Mutations in a minibinder against bacterial McrC

Target, McrC (possibly a single domain of it): MTTEEGDLTLSSFIDDMRMHKLFEKFILEFYKKEYPQIKVHSPRIDWALDDSNAIMLPVMQSDITLTKGNQTLIIDAKYYSRILQGYRSHSSLRSGHLYQIFTYVKNKSLEFKETQQQVSGMLLYAKTTEELQPDIVYGMSGNKIGIKSLDLNQEFPYIVNQLHTIVAEHFPLY

Starting minibinder, 82 residues: MARKLTEKERNEERLAFLASALAKKYFRVQGINSGSSKEEIEAHLRKLLSLFSGEGKDWRKAMRKQAEKRARRLLNGEDDDD

Predicted starting complex, target first:
């Protein structure tokens, strides 16, 4: 492995980081603009502590949180060259992404235990050229965790429709 | 003239709004402001546009327009206040 290959790998990683931040911003601002009747924000999430000891605990902050009525959806937006990773876990979801969204949903759900709020999570990936693009909903300890891809290689109206569909599925008008 | 927007016009307005927000976010995250040199602003403008070179034509066009507008404002001493 030469410095040229290392330089190409670093350049691709830096570009992915930049696009990841822009992808998060895109989704957040879209929902803020299009759904003024939905609370759309990027809040910190408190650790649900039994003893109030937060020494050395890291800050948790969601990328996008949507709340309307008794429904809350936490979206983690992911922009990577690959959705499925782990030559060790062949064709499986990245465990760190799952740990993060599950942790966010659980702690947020406990914050709302007195109010009957339903908290769901979603990993929202920018669609890649990979053969397998996950579109799955799991039930995990009483919460729904969805995995979805957003196809950005479409004309803008179709991208808009995909984003509206996410809201329609989680916040039905009935 | 105050008329109803067509769906195409609404999408153009959405895209312009989002492109403007992304351009502002990009420069802020890169630490580029009105105090940055002309060379730094222009280099980062080129980089921002290159990040979108693989996107569809609507995004490339909107990003070019809004990123250039933001860069011009920075060159004229105007920071992102909103």
């Amino acid at each position: 492995m030469t410095t040229e290959e290392g330089d190409l790998t670093l350049s691709s990683f830096i570009d992915d980081m930049r696009m990841h931040k822009l992808f998060e911003k895109f989704i957040l601002e879209f929902y803020k603009k299009e759904y003024p009747q939905i609370k759309v924000h990027s809040p910190r999430i408190d650790w649900a502590l039994d003893d109030s000891n937060a020494i050395m605990l890291p800050v948790m902050q969601s990328d996008i949180t949507l709340t309307k009525g008794n429904q809350t959806l936490i979206i983690d937006a992911k922009y990577y060259s690959r959705i499925l990773q782990g030559y060790r876990s062949h064709s499986s979801l990245r465990s760190g992404h799952l740990y993060q969204i599950f942790t966010y949903v659980k702690n947020k759900s406990l914050e709302f235990k007195e109010t009957q709020q339903q908290v769901s999570g979603m990993l929202l990936y920018a669609k890649t050229t990979e053969e397998l693009q996950p579109d799955i909903v799991y039930g995990m300890s009483g919460n729904k965790i969805g995995i979805k891809s957003l196809d950005l290689n479409q004309e803008f109206p179709y991208i808009v429709n995909q984003l509206h569909t996410i809201v329609a599925e989680h916040f039905p008008l009935y | 003239m105050a008329r109803k927007l067509t769906e195409k016009e609404r999408n153009e307005e959405r895209l312009a709004f989002l492109a403007s927000a992304l351009a502002k976010k990009y420069f802020r995250v890169q630490g580029i402001n009105s105090g940055s040199s002309k060379e730094e602003i222009e280099a980062h403008l080129r980089k921002l546009l290159s990040l979108f070179s693989g996107e569809g034509k609507d995004w490339r066009k909107a990003m070019r327009k809004q990123a250039e507008k933001r860069a011009r404002r920075l060159l004229n001493g105007e920071d992102d206040d909103d």

The site on McrC is mostly helical. Its hydrophobic core is made of M19, L22, F26, F30 and F156, with charged residues such as D15, R18, K25, E29, K33 and E34 around it. The binder lays helix 1 along this surface, while helix 2 meets the end near target M19 and helix 3 the end near target F156.

All structures and outcomes here are computed predictions, and none rests on a binding measurement. Each step mutates the running best and is compared with it.

Step 1 makes R14Y, L18F and A21E in helix 1, and the design ranks far lower. At the start, binder R14 forms a salt bridge with target E34, and binder L18 sits among target F26, E29, F30 and F156. The variant cannot be placed reliably. Tyrosine gives up the charge, phenylalanine may crowd the pocket, and glutamate may be repelled by target E29.

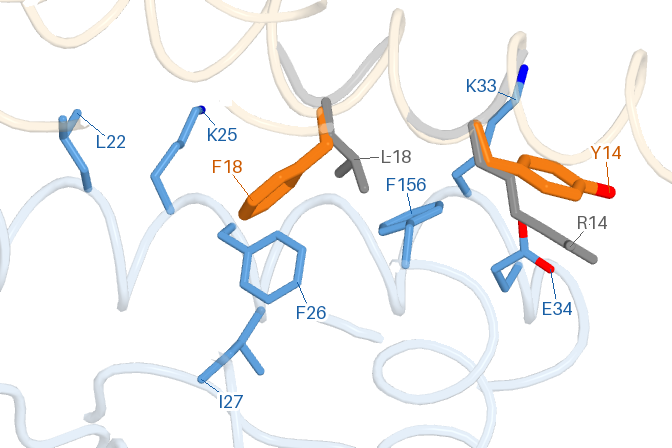
R14Y and L18F on the earlier pose, with old side chains gray, new ones orange, and target residues including F26, E34 and F156 blue. The close-ups each come from a single predicted structure, whose polar contacts are dashed; a bond that most other predictions lack is treated as absent in the text.

Step 2 pairs R14Y with L51Y and ranks far lower. The binder shifts to a different pose, where its Y14 lies against target F26, F30, K33 and F156 and has a hydrogen bond to E34 in place of the salt bridge. In helix 2, binder Y51 loses the leucine's contacts with target D15, R18 and M19. Either ring could be behind the shift.

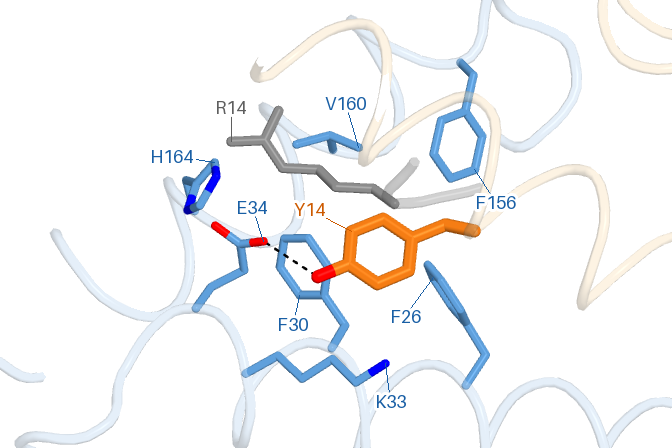
R14Y with target F26, F30, K33, E34 and F156.

With A21V and W59F, step 3 ranks higher and becomes the running best. Binder A21 only grazed target K25 and E29, whereas valine rests against E29, perhaps filling a gap. In helix 3, the smaller F59 keeps the tryptophan's contact with target F26 but not with F156. Their separate contributions are unknown.

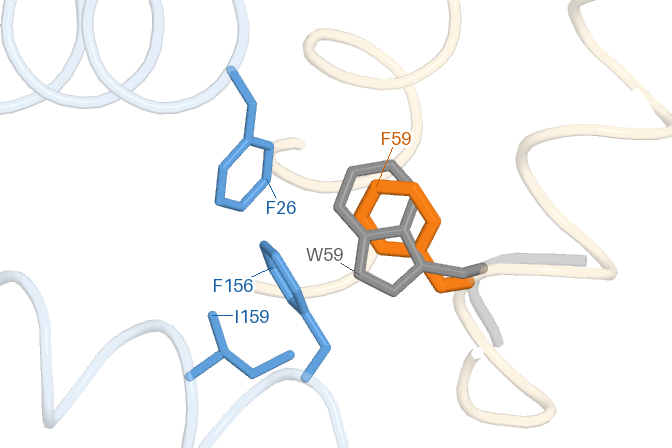
W59F with target F26, F156 and I159.

Step 4 tries V21L, D58H and F59V, and the result ranks far lower. No dependable complex is predicted. Histidine would ease the repulsion between binder D58 and target E155, but valine may be too short to reach target F26, and leucine may fit poorly beside target E29.

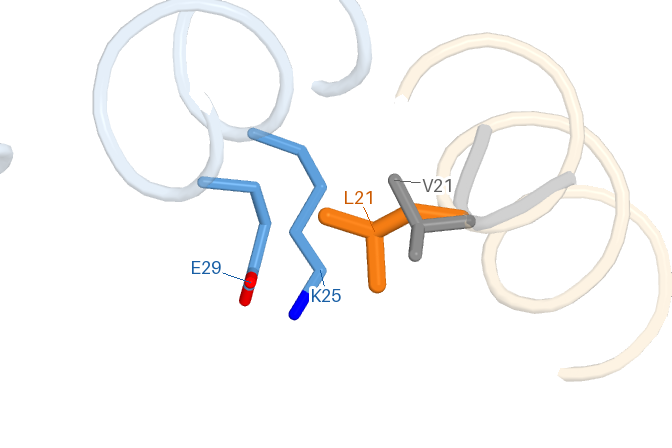
V21L on the earlier pose, beside target K25 and E29.

Q30E and K47I, in step 5, rank far lower. Binder K47 had a salt bridge with target D15, although it also lay near the positive R18, which binder Q30 brushed. The new position of the binder is uncertain, and losing that bridge is one plausible cause.

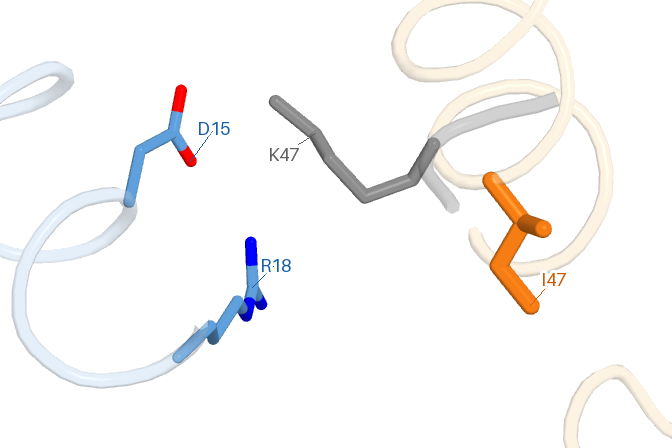
K47I on the earlier pose, beside target D15 and R18.

Step 6 combines L51I and D58V and ranks far lower, with no clear binding mode. Binder L51 lay against target D15, R18 and M19, and binder D58 was near target E155. Both replacements branch close to the backbone, which may suit these helical positions poorly.

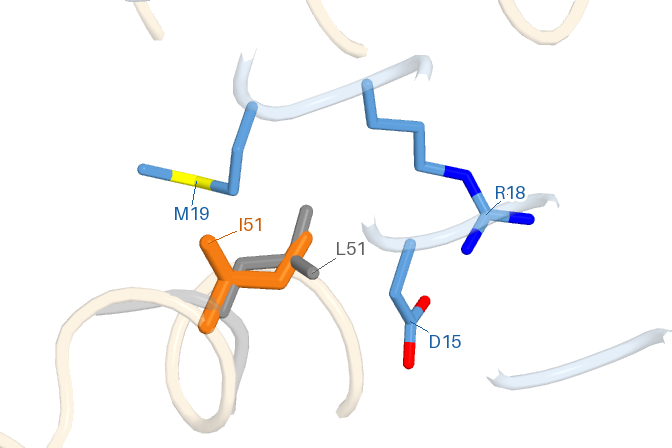
L51I with target D15, R18 and M19.

In step 7, L18A and G54A leave the design ranking far lower and without a settled pose. Alanine probably cannot fill the space that binder L18 occupied among target F26, F30 and F156. Binder G54 only skimmed target N153, but its loop may need the flexibility of glycine.

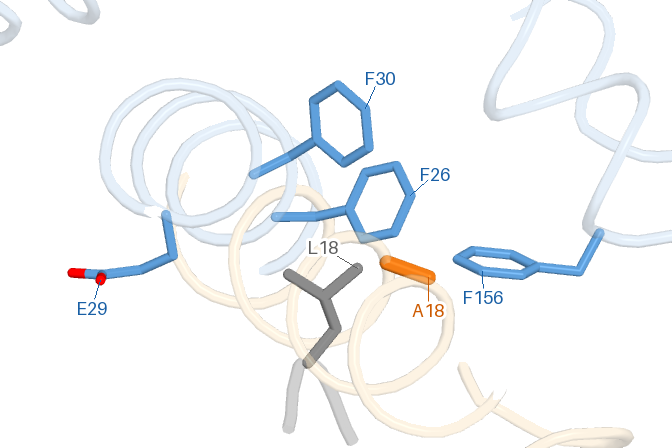
L18A on the earlier pose, among target F26, E29, F30 and F156.

Step 8 makes L18V and F59Y, which rank far lower. Both original binder residues touched target F26, and the variant has no reliable placement. Valine shortens the reach into the aromatic pocket, while tyrosine may bring a hydroxyl into nonpolar surroundings.

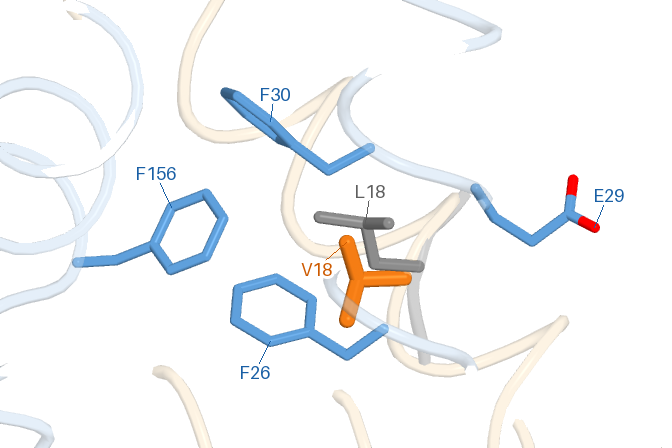
L18V with target F26, E29, F30 and F156.

The design from step 9, with N11L and Y26L, ranks far lower. Binder N11 met target F156 and P157, and further along helix 1, binder Y26 covered target L22. The new contacts are too uncertain to explain the drop.

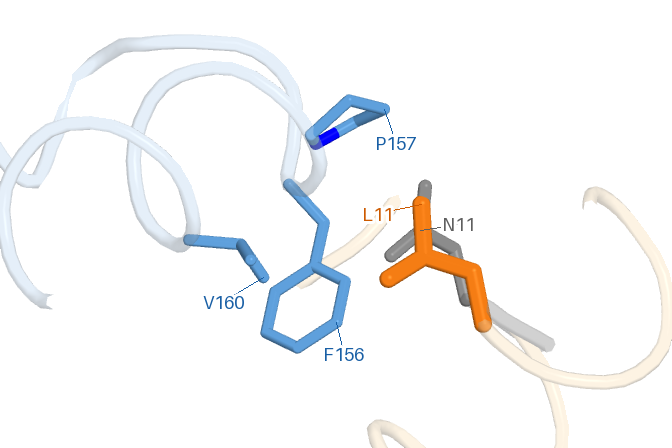
N11L on the earlier pose, near target F156, P157 and V160.

Step 10 brings F17K and L18I and ranks far lower, with the complex poorly defined. Binder F17 lay along target K33, so lysine would set like charges side by side. Isoleucine has the volume of leucine but another shape, which the pocket at target F26 and F30 may not accept.

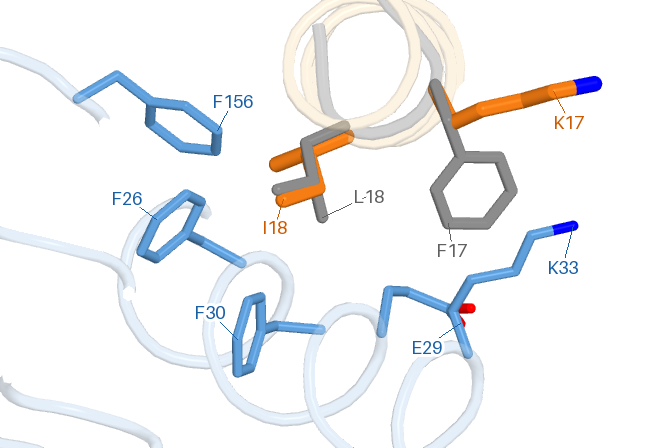
L18I and F17K on the earlier pose, with target F26, F30, K33 and F156.

N11S, L22N and E55P make up step 11, which ranks far lower and yields no trustworthy pose. Binder L22 lay against target L22, K25 and F26, where a polar amide is probably costly to bury. Serine may also lose touch with target F156 and P157, and proline may distort the binder's loop.

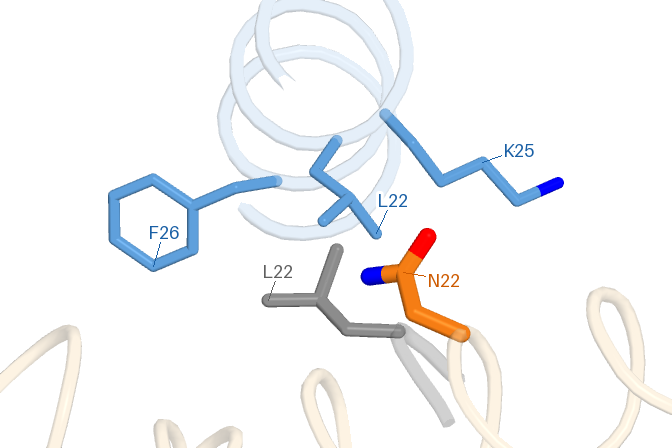
Binder L22N with target L22, K25 and F26.

Step 12 introduces F17Y, F52K and F59G, and it ranks far lower. The binder finds no definite seat. Tyrosine is a modest change beside target K33, but lysine replaces a ring that covered target M19 and L22, and glycine removes the ring at target F26. Those hydrophobic losses seem the likelier causes.

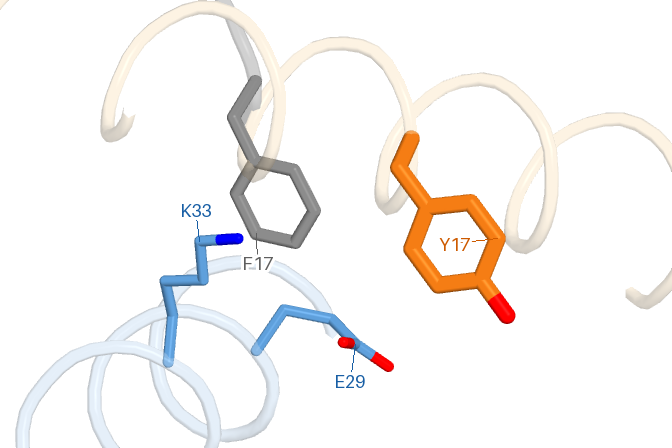
F17Y on the earlier pose, beside target E29 and K33.

With V29L and F59W, step 13 ranks about level, and the running best stays. Leucine touches target K21 as valine did, and tryptophan touches target F26 as phenylalanine did. Either ring seems acceptable at binder position 59, which hints, without isolating it, that A21V mattered in step 3.

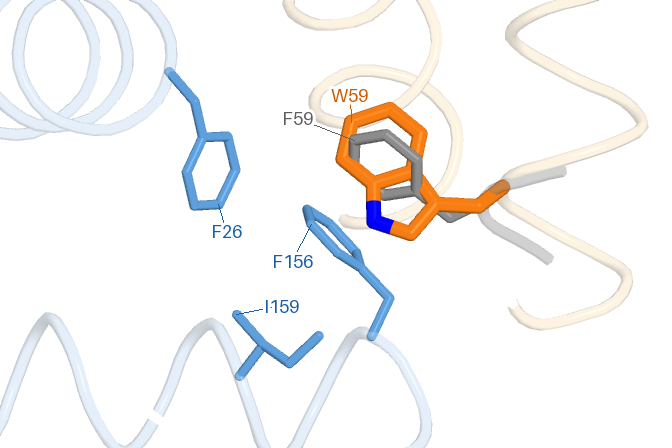
F59W with target F26, F156 and I159.

Step 14 makes H44N, E55F and E68K and ranks higher, so all three join the running best. In the binder's loop, E55 only brushed target M19, Y79 and L152. Phenylalanine settles against M19 and L152, and neighbouring binder G56 gains a backbone-to-backbone hydrogen bond with target L152. A ring suits these nonpolar partners better than a carboxylate and may explain the gain. Binder positions 44 and 68 have no steady contact before or after, though they could help indirectly.

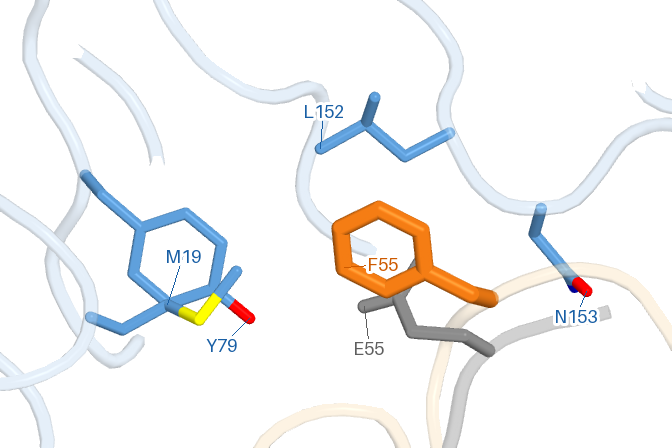
E55F with target M19, Y79, L152 and N153.

K47R and L51E in step 15 leave the rank about unchanged and are not kept. Binder R47 loses the salt bridge to target D15 and stays near the like-charged R18. Binder E51 forms a bridge to target R18 and touches M19, but lies near the negative D15. One charge pair seems to replace another. Binder Y26 also reaches target R18, and binder F55 reaches target Y79.

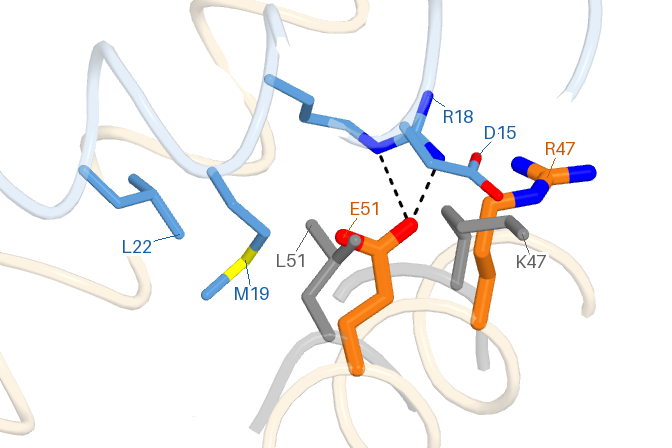
L51E and K47R with target D15, R18, M19 and L22.

Step 16 tries R14H, L22I and V29D, ranks about the same, and is set aside. Binder H14 trades the salt bridge with target E34 for a hydrogen bond and adds contacts with F30 and K33. Binder I22 keeps target L22 and F26 but loses K25, and binder D29 hardly reaches target K21, which binder K25 now touches. These gains and losses may cancel.

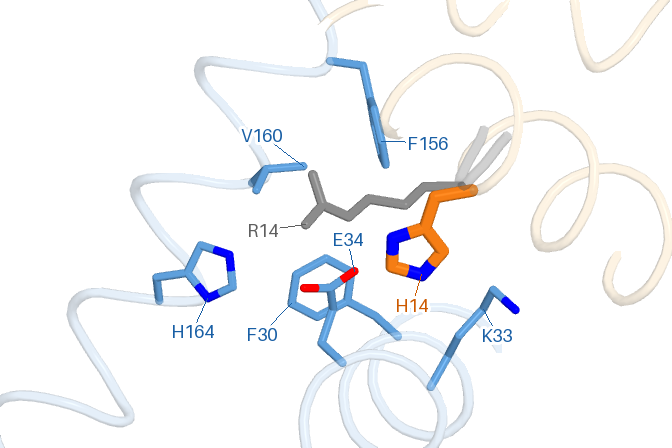
R14H with target F30, K33, E34 and F156.

In step 17, K25Q and Y26W rank about level, so the running best is unchanged. Binder Q25 keeps target K25 but leaves target L22, while binder W26 spans target L22 and R18. Binder V29 loses target K21 and binder L51 loses target R18, which may offset the larger ring's reach.

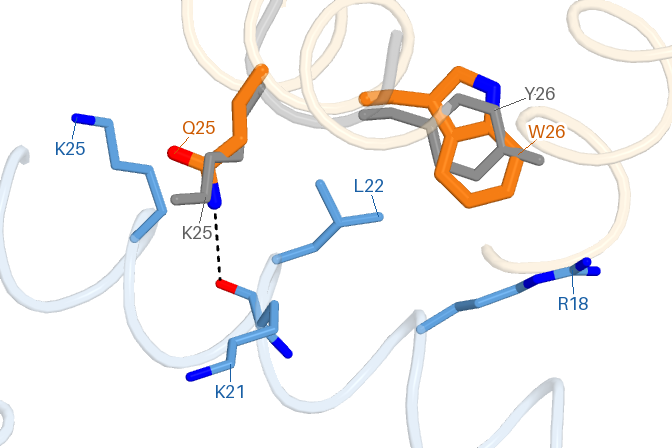
Binder K25Q and Y26W with target R18, K21, L22 and K25.

The best design overall comes from step 14 and carries A21V, H44N, E55F, W59F and E68K. It ranks far higher than the start, and its interface is predicted with confidence.

Final sequence: MARKLTEKERNEERLAFLASVLAKKYFRVQGINSGSSKEEIEANLRKLLSLFSGFGKDFRKAMRKQAKKRARRLLNGEDDDD

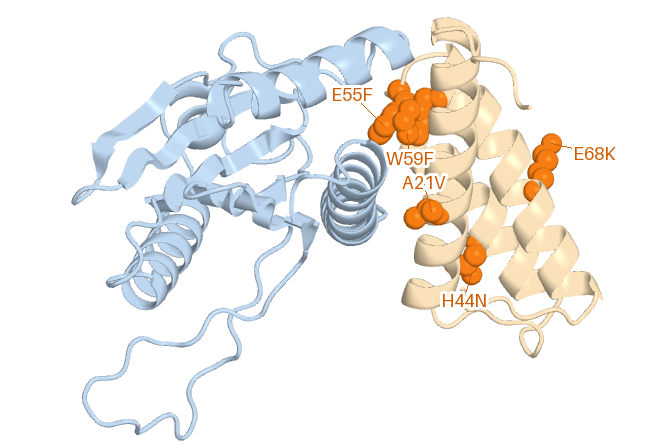
The final complex, with the target pale blue, the binder pale orange, and side chains that differ from the start as orange spheres.

Against McrC, the predictions favor a binder with a well-fitted hydrophobic face, although every step changes several residues and single-position preferences are inferences. Helix 1 carries much of the interface, with leucine at binder position 18 among target F26, F30 and F156, leucine or isoleucine at 22, and valine at 21. Aromatic side chains suit binder positions 17, 26, 52 and 59, as well as 55, where the loop meets target M19 and L152. At the rim, the favored designs keep a polar partner for target E34 at binder position 14, and a salt bridge from helix 2 to target D15 or R18. Binder positions 25 and 29 appear more forgiving.

The changes to avoid are those seen in designs ranking far lower. Chief among them are replacing binder L18, even with a similar side chain, making position 22 or 52 polar, removing the ring at 59, and dropping the salt bridge at 47.